The target is a bacterial DUF2750 domain-containing protein.

Target sequence: MTQSASQAWAFYREVAAAKTLWTVEDDVGYPAPKTAEGRRAQPFWSSQSRAAKVVAEVPAYAAFSPVAIPWDRFCETWVPDLMQDGLLVGVNWSGPRATGFDMEPEELKRNVQALIEDPKLRAPSA

Starting nanobody, numbered sequentially rather than by an antibody scheme: QVQLVESGGGVVQPGRSLRLSCAASGFTVEYYNIGWYRQAPGKQRELVASILSASGRKNYADSVKGRFTISRDNSKNTMYLQMNSLKPEDTAVYYCAKLPHSRGLPDKIYWGQGTQVTVSS

Co-folded model of the target and the binder:
Amino acid sequence: MTQSASQAWAFYREVAAAKTLWTVEDDVGYPAPKTAEGRRAQPFWSSQSRAAKVVAEVPAYAAFSPVAIPWDRFCETWVPDLMQDGLLVGVNWSGPRATGFDMEPEELKRNVQALIEDPKLRAPSA
Amino acid sequence: QVQLVESGGGVVQPGRSLRLSCAASGFTVEYYNIGWYRQAPGKQRELVASILSASGRKNYADSVKGRFTISRDNSKNTMYLQMNSLKPEDTAVYYCAKLPHSRGLPDKIYWGQGTQVTVSS
């Protein structure tokens, strides 16, 4: 399993348990950098500490602050807005360039919601 | 369907106050970036104040800091701009707006029709 896929799985479990995800903001809004495939993605993290690490370590993110989004609000307002704007979502981006797994907003919603609805699916393998 | 309806503009003397209101429909003001812009004669439309959706952080243009306050009443789906210590330079058409989430996309600002504020002796 790649580093990106492992971080996506951690994202799903952590958000399903906490019912909260994180992004970063500055005075004008939320970042949506262009990905390697050419589409823009808005980054999200499954914990404050994951977002804070990127802010602390990645110069492009130094001016941003982590901010929490309740899962229900993400599903109700952010997912439709991101889809209308043609944006992907970045999941738990990490490393010196803050990159990782990107997916359609509705796919992220489905993956997390499945774990919310069936908590037995969240258990890690031994 | 997004609709934004401003009210509360008028003619006032310098030093006085006005409160602008913006009734919104078609979206929930609590959940989106919202703001007030103004456009003076012969000038470009400029951001005056905004509220960011996730944090509720309020931001103001330097020219209005300390004098203007943006707020919202979520039960009425309405946003406000309290304008104190008005100056002739504040004369403009004021617009409320629903702002896009992404800072990098110049795309989906929804505007009201505007309300005139005139500050003169």
């Amino acid at each position: 399993m790649t580093q990106s896929a492992s971080q996506a799985w951690a994202f799903y479990r952590e958000v399903a348990a906490a019912k909260t995800l994180w992004t970063v903001e500055d005075d004008v809004g939320y970042p949506a950098p262009k990905t390697a495939e050419g589409r823009r993605a808005q980054p999200f993290w499954s914990s404050q500490s994951r977002a804070a690490k990127v802010v602390a370590e990645v110069p492009a993110y130094a001016a941003f602050s982590p901010v929490a989004i309740p899962w229900d609000r993400f599903c109700e307002t952010w997912v439709p807005d991101l889809m209308q704007d043609g944006l992907l979502v970045g999941v738990n981006w990490s490393g010196p360039r803050a990159t990782g797994f990107d997916m359609e907003p509705e796919e992220l919603k489905r993956n997390v919601q499945a774990l919310i609805e069936d908590p037995k699916l969240r258990a890690p393998s031994a | 369907q997004v609709q934004l309806v401003e009210s509360g503009g008028g003619v006032v003397q310098p030093g006085r106050s006005l409160r602008l209101s913006c009734a919104a429909s078609g979206f929930t003001v609590e959940y989106y970036n919202i703001g007030w812009y103004r456009q003076a004669p012969g000038k470009q439309r400029e951001l005056v104040a905004s509220i960011l959706s996730a944090s509720g952080r309020k931001n103001y243009a330097d020219s209005v800091k300390g004098r203007f306050t943006i707020s919202r009443d979520n039960s009425k789906n309405t946003m406000y701009l309290q304008m104190n210590s008005l100056k002739p330079e504040d004369t403009a058409v004021y617009y409320c707006a629903k702002l896009p989430h992404s800072r990098g996309l110049p795309d989906k600002i929804y505007w009201g029709q505007g309300t005139q504020v005139t500050v003169s002796s």

Every structure and every effect on binding described here comes from computation, not experiment.

The first mutant edits the binder's CDR3, with valine in place of Arg103 and tryptophan in place of Leu105. Arg103 forms a salt bridge with target Asp26, pairs backbones with Tyr30, and lies against Val28 through Pro31 and Phe64; Leu105 touches target Leu87. With these edits, affinity is predicted to fall sharply. No reliable bound structure emerges, so the cause is unclear, and the starting design remains the parent for further edits.

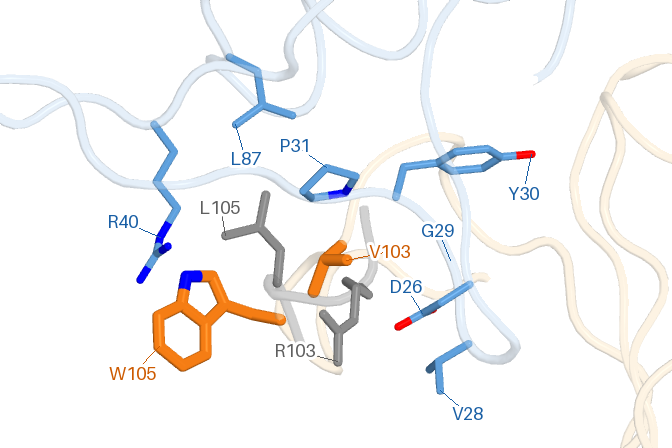
Valine in place of Arg103 and tryptophan in place of Leu105, with old side chains gray, new ones orange, and target residues, including Asp26, Tyr30 and Leu87, blue. Each close-up shows one of several predicted models, with close polar atoms joined by dashes; the discussion ignores those that don't recur across predictions.

The second mutant has isoleucine in place of Tyr31 in CDR1, with arginine in place of His101 and tyrosine in place of Ser102 in CDR3. Tyr31 rests on target Arg73 and Thr77, His101 touches target Trp78 and hydrogen-bonds to Tyr30 and Asp81, and Ser102 only grazes the surface. The computed result is tighter binding, and this mutant becomes the parent. In a shifted pose, Ile31 meets target Thr77, Trp78 and Asp81, while Arg101 keeps the backbone bond to target Tyr30 and forms salt bridges with Asp81 and Asp85. Tyr102 fits against target Tyr30, Ala32 and Leu87 and hydrogen-bonds to Gln42. Better charge pairing and fuller packing may both contribute.

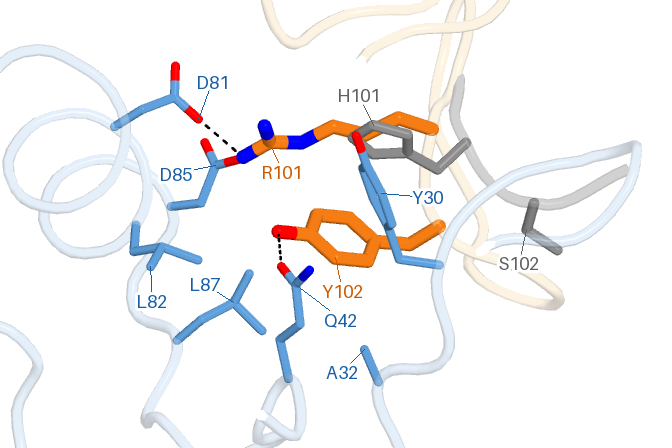
Arginine in place of His101 and tyrosine in place of Ser102 near target Gln42, Asp81 and Asp85, with the old binder laid onto the new pose.

The third mutant carries asparagine in place of Tyr102 and leucine in place of Arg103. The tyrosine sits among target Tyr30, Ala32, Gln42 and Leu87, and the arginine contacts target Asp26 and Phe64. This pair is flagged as probably looser than the parent in the model. Asn102 still bonds to target Gln42 but misses Tyr30 and Leu87, and Leu103 packs along the target loop without pairing with Asp26. Either loss could be responsible.

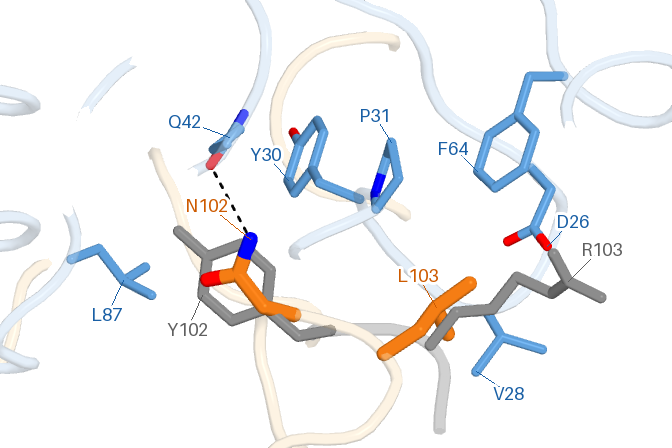
Asparagine in place of Tyr102 and leucine in place of Arg103, with target Asp26, Tyr30, Gln42 and Leu87.

The fourth mutant puts threonine in place of Ala54 and valine in place of Ser55, both in CDR2, and lysine in place of Arg103. Ala54 contacts target Tyr30 and Val67, Ser55 hydrogen-bonds to target Glu25, and Arg103 pairs with target Asp26. The predicted verdict is a loss. Thr54 and Lys103 keep those partners, but Val55 has no hydroxyl to offer target Glu25, and binder Tyr32 and Arg101 lose their bonds to target Asp81. These missing polar contacts are a likely cause.

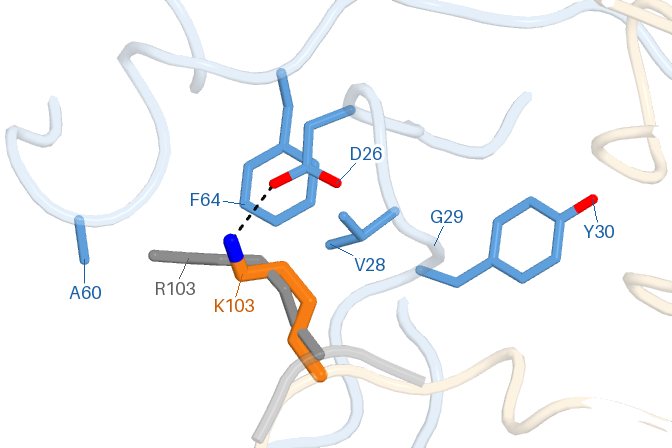
Lysine in place of Arg103, with target Asp26, Val28, Tyr30 and Phe64.

In the fifth mutant, lysine stands in place of Ile31, which touches target Thr77, Trp78 and Asp81, and serine in place of Tyr102, which covers the target patch around Ala32 and Leu87. The model judges this strongly detrimental and cannot place the binder with confidence. Removing nonpolar packing at two sites is a possible explanation.

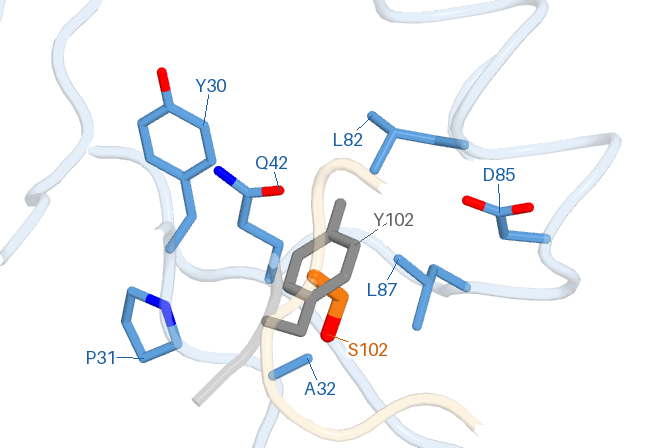
Serine in place of Tyr102, with target Tyr30, Ala32, Gln42 and Leu87.

The sixth mutant has glutamate in place of Arg101, the partner of target Asp81 and Asp85, and isoleucine in place of Arg103, the partner of target Asp26. With both edits, affinity is expected to drop steeply. The backbone bonds to target Tyr30 survive, but the salt bridges vanish and Glu101 lies close to target Asp85. Backbone pairing apparently cannot make up for lost attraction and added repulsion on this acidic surface.

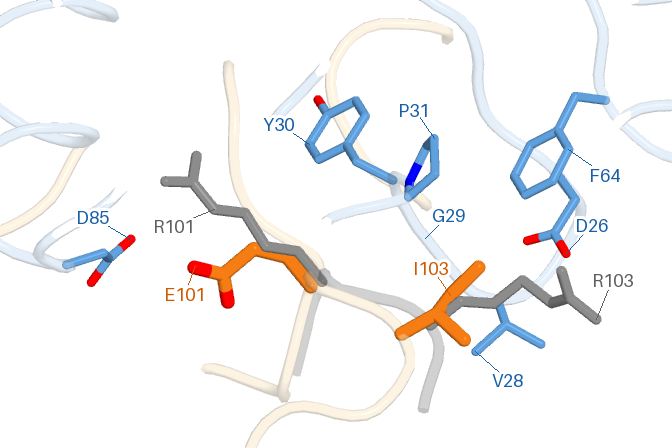
Glutamate in place of Arg101 and isoleucine in place of Arg103, with target Asp26, Tyr30 and Asp85.

The seventh mutant again puts glutamate and isoleucine in place of the aspartate-pairing Arg101 and Arg103, and adds phenylalanine in place of Leu105, which in this parent touches target Arg40. Computed binding is much weaker, with no dependable pose. The added ring does not appear to offset the charge mismatch.

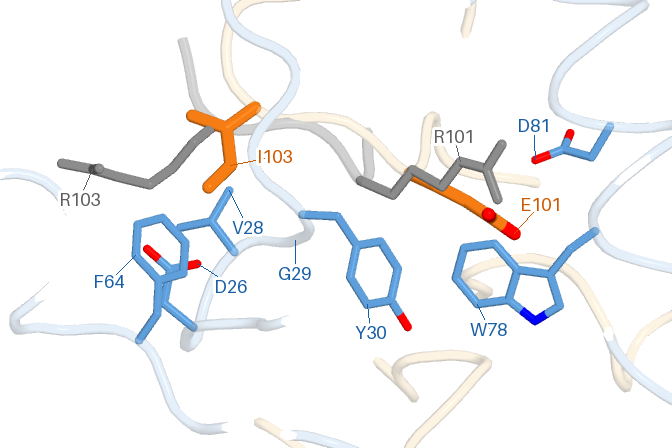
Glutamate in place of Arg101 and isoleucine in place of Arg103, with target Asp26, Tyr30, Trp78 and Asp81.

The eighth mutant has a single edit, proline in place of Ala54, which touches target Val67 and hydrogen-bonds through its backbone to target Tyr30. The prediction flags it as probably looser than the parent. Pro54 nestles against target Tyr30, Val67 and Trp78, but the backbone bond is gone, consistent with proline's lack of an amide hydrogen. The Ser55 backbone also releases target Glu25, and Tyr32 loses its bond to target Asp81. In this parent, those losses seem to outweigh the packing and a new salt bridge from Arg57 to target Glu25.

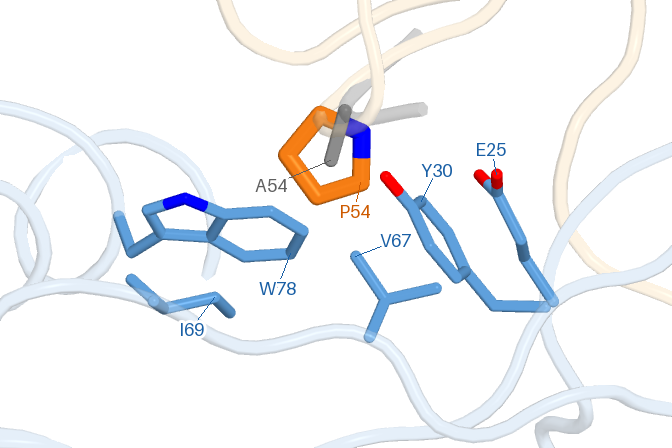
Proline in place of Ala54, with target Glu25, Tyr30, Val67 and Trp78.

The ninth mutant combines leucine in place of both Ala54 and Arg101, serine in place of Tyr102 and lysine in place of Arg103. The old residues contact, respectively, target Val67, the Asp81 and Asp85 pair, the Ala32 patch and Asp26. The modelled verdict is a loss. Leu54 reaches target Ile69 and Trp78, Ser102 bonds to the target backbone, and Lys103 retains its salt bridge. These contacts probably fail to repay the loss of the Arg101 charge and the Tyr102 ring.

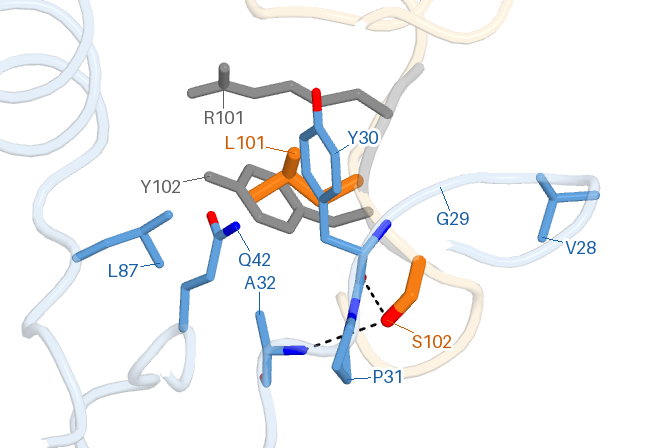
Leucine in place of Arg101 and serine in place of Tyr102, with target Tyr30, Pro31, Ala32 and Leu87.

The tenth mutant has tyrosine in place of Ile31, leucine in place of Tyr32 and threonine in place of Ser55. Ile31 lies on the target helix around Trp78, Tyr32 hydrogen-bonds to target Asp81 and Asp85, and Ser55 bonds to target Glu25. The combination is predicted to be detrimental. Tyr31 touches target Trp78 and gains a backbone bond to Tyr30, but Leu32 and Thr55 only brush target Asp81 and Glu25. Lost bonds to these acids plausibly explain the result, and a hydroxyl at position 55 does not seem to guarantee its bond.

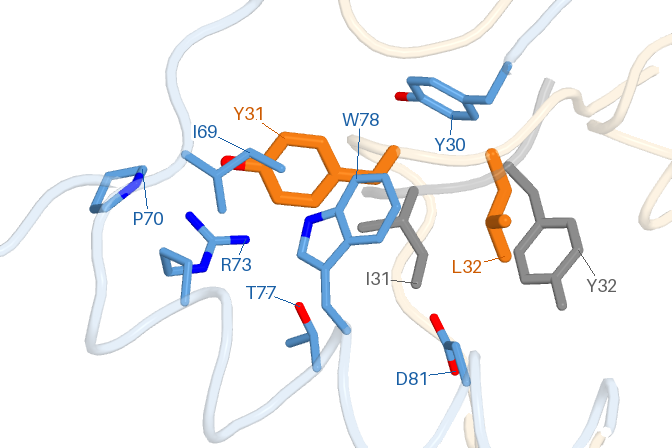
Tyrosine in place of Ile31 and leucine in place of Tyr32, with target Tyr30, Thr77, Trp78 and Asp81.

The eleventh mutant puts aspartate in place of both Ile31 and Asn33, asparagine in place of Arg101 and tyrosine in place of Arg103. Ile31 lies against target Asp81, Asn33 bonds to the backbone of target Val28, and both arginines pair with target aspartates. Given these edits, predicted affinity falls greatly. No credible complex is found, perhaps because a more negative binder is repelled by the acidic site.

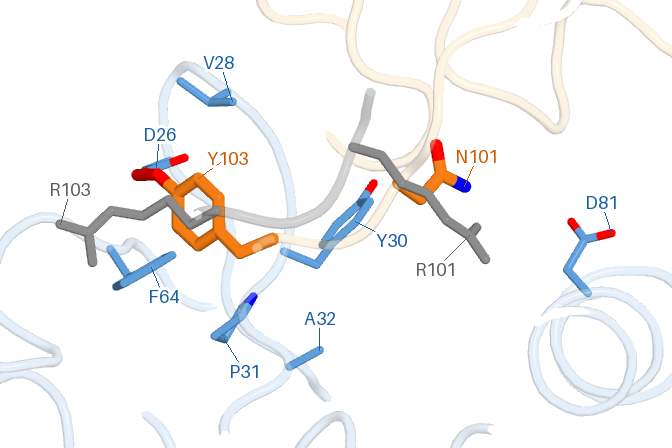
Asparagine in place of Arg101 and tyrosine in place of Arg103, with target Asp26, Tyr30 and Asp81.

The twelfth mutant carries asparagine in place of Tyr32 and isoleucine in place of both Arg101 and Tyr102. Tyr32 and Arg101 each engage target Asp81 and Asp85, while Tyr102 spans target Tyr30, Ala32, Gln42 and Leu87. The calculation gives weaker binding. Asn32 still bonds to target Asp81, but Ile101 cannot form salt bridges, and Ile102 keeps only target Ala32 and Leu87. Nonpolar bulk alone seems insufficient in this part of CDR3.

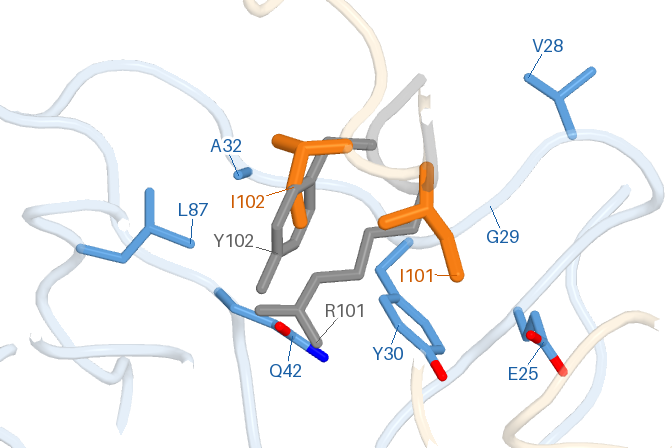
Isoleucine in place of both Arg101 and Tyr102, with target Tyr30, Ala32, Gln42 and Leu87.

The thirteenth mutant has a single edit, histidine in place of Tyr32, whose side chain lies on target Asp81 and hydrogen-bonds to it and to Asp85. It is flagged as probably tighter in the model and becomes the parent. His32 bonds only to target Asp81, while the backbone of binder Gly26 gains a bond to target Gln84. The smaller ring may let CDR1 settle against the helix, although its own contacts do not explain the gain.

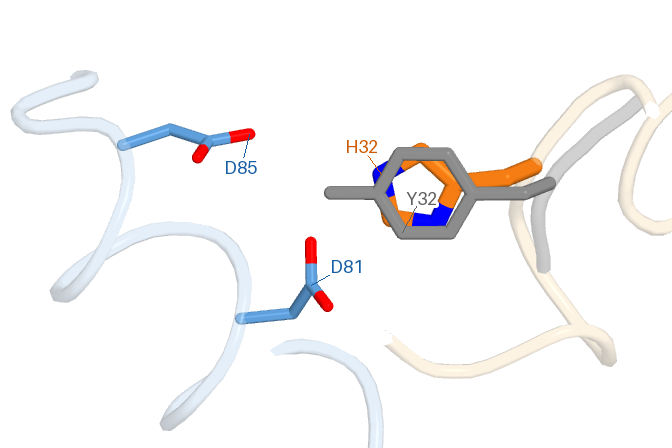
Histidine in place of Tyr32, with target Asp81 and Asp85.

The fourteenth mutant has aspartate in place of Ile31, tyrosine in place of His32 and phenylalanine in place of both Arg101 and Leu105. The first three of these binder residues all contact target Asp81, and Leu105 touches target Arg40. The computed verdict is a large loss. Without a trustworthy pose the reason is uncertain, but adding an acid and removing a base near target Asp81 is likely unfavorable.

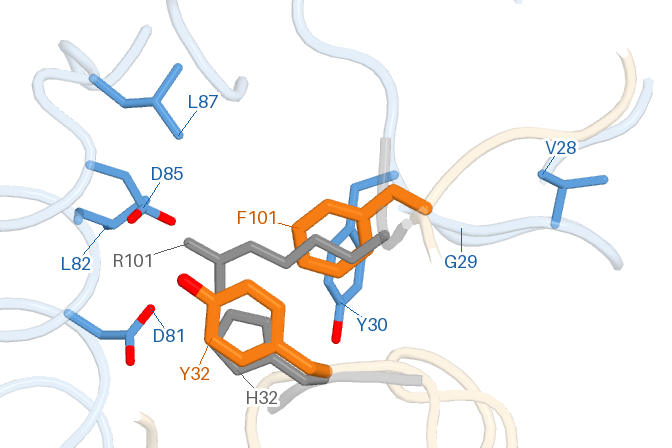
Phenylalanine in place of Arg101 and tyrosine in place of His32 near target Tyr30, Asp81 and Asp85, with the mutant laid onto the earlier design's pose.

The fifteenth mutant puts proline in place of Arg57, a CDR2 residue that skims target Asp26 and Asp27, and leucine in place of Tyr102, which fills the target's Ala32 patch. It is predicted to be strongly detrimental. Pro57 makes no lasting contact, and Leu102 keeps target Ala32 and Leu87 but loses Tyr30 and Gln42. Proline may also strain CDR2 or remove a useful nearby charge; the contacts alone do not account for the size of the drop.

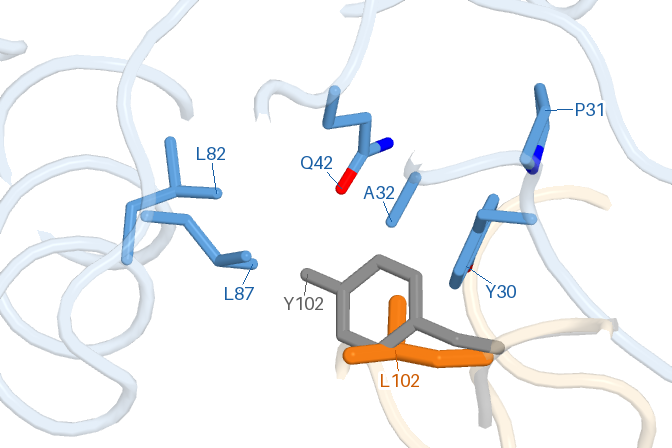
Leucine in place of Tyr102, with target Tyr30, Ala32, Gln42 and Leu87.

The sixteenth mutant has histidine in place of Asn33, which bonds to the backbone of target Val28, and arginine in place of Ser55, which bonds to target Glu25. With this pair, affinity is expected to decrease. Both bonds disappear, Arg55 rests on target Val67 instead of pairing with Glu25, and Arg101 loses its bridge to target Asp81. Positive charge seems to need a suitable position even on an acidic surface.

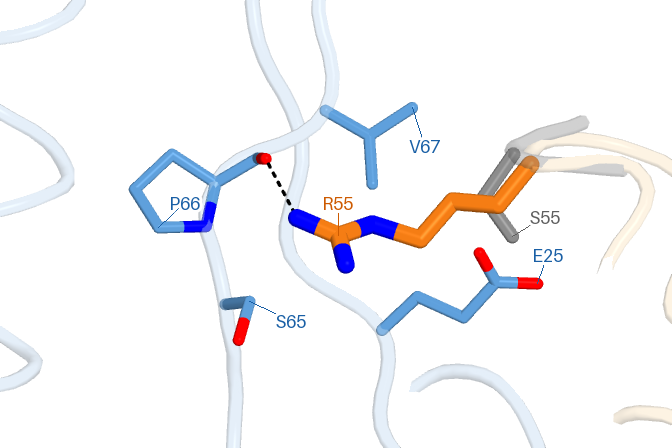
Arginine in place of Ser55, with target Glu25 and Val67.

The seventeenth mutant combines isoleucine in place of Val29, serine in place of Asn33, proline in place of Ala54 and glutamine in place of Leu99. Val29 in CDR1 and Leu99 in CDR3 make no consistent target contact, whereas Asn33 and Ala54 bond to target Val28 and Tyr30, respectively. Computed binding is much tighter, and all four edits pass into the parent. Pro54 lies against target Tyr30, Val67 and Trp78, and Ile31 gains packing on target Tyr30 and Thr77 plus a backbone bond to the former. Ile29 stays off the target, and Ser33 and Gln99 only graze target Val28. Since proline alone was unfavorable earlier, the accompanying edits or His32 may help the loops accommodate it, but no single edit can be credited.

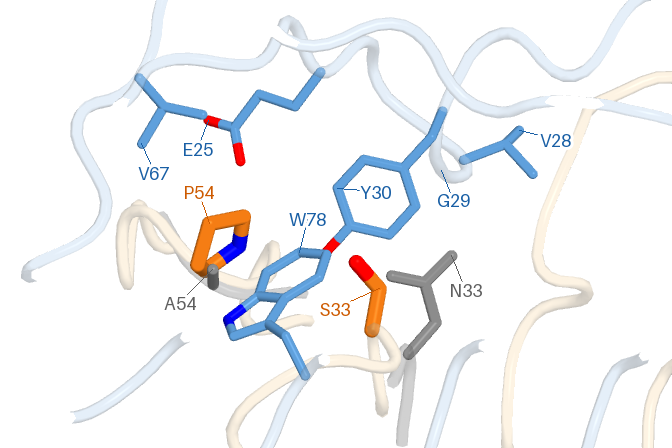
Proline in place of Ala54 and serine in place of Asn33, with target Val28, Tyr30, Val67 and Trp78.

The eighteenth mutant has valine in place of both Ile34, a CDR1 residue without regular target contact, and Leu52, a CDR2 residue touching target Asp27. The predicted verdict is a gain, and both edits are kept. Val34 remains off the interface, while Val52 touches target Glu25 as well as Asp27. Pro54 also reaches target Glu25, and Arg57 takes over from Arg103 in pairing with target Asp27. The smaller side chains may let CDR2 sit closer to this acidic stretch.

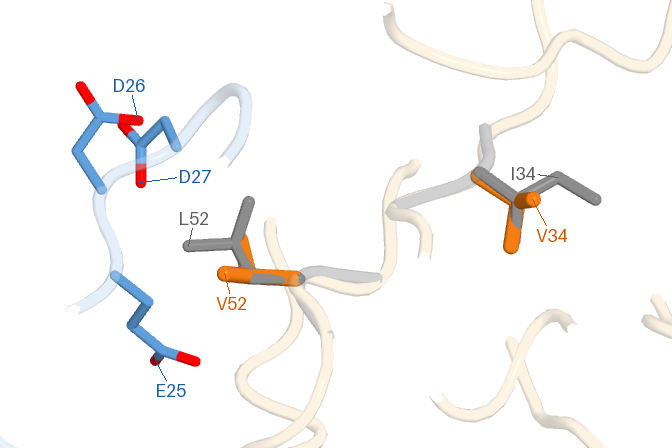
Valine in place of both Leu52 and Ile34, with target Glu25, Asp26 and Asp27.

This mutant is the best design overall, with a confidently modelled interface and much better predicted binding than the start. It carries Ile29, Ile31, His32, Ser33, Val34, Val52, Pro54, Gln99, Arg101 and Tyr102.

Final sequence: QVQLVESGGGVVQPGRSLRLSCAASGFTIEIHSVGWYRQAPGKQRELVASIVSPSGRKNYADSVKGRFTISRDNSKNTMYLQMNSLKPEDTAVYYCAKQPRYRGLPDKIYWGQGTQVTVSS

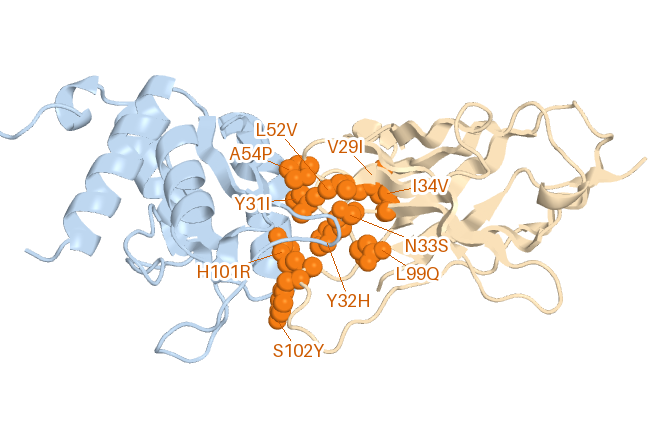
The final complex, with the target pale blue, the binder pale orange and side chains that differ from the start as orange spheres.

The predictions favor a binder that meets the target's acidic residues with well-placed bases and hydrogen-bond donors while packing around target Tyr30. In CDR3, they favor Arg101 for target Asp81 and Asp85, with its backbone paired to target Tyr30, and Arg103 for target Asp26. Between them they prefer a large polar aromatic, Tyr102, which in the final model touches target Ala32 and bonds to Arg40, leaving target Gln42 to binder Arg101. These preferences are inferred from combined edits.

In CDR1, the models favor nonpolar Ile31 against target Tyr30, Thr77 and Trp78, and histidine over tyrosine at position 32 for target Asp81. In CDR2, they favor compact Val52 and a small hydroxyl side chain, Ser55, beside target Glu25, along with Arg57 for target Asp27. Pro54 suits the target's Tyr30, Val67 and Trp78 patch in the later design, though not as a lone edit earlier.

The predictions disfavor mutants that bring acids to binder positions 31, 33 or 101, replace the arginines at 101 or 103, remove the ring at 102, or enlarge residue 55. Charge preference is local, however: binder Glu30 pairs with target Arg73 in the final model.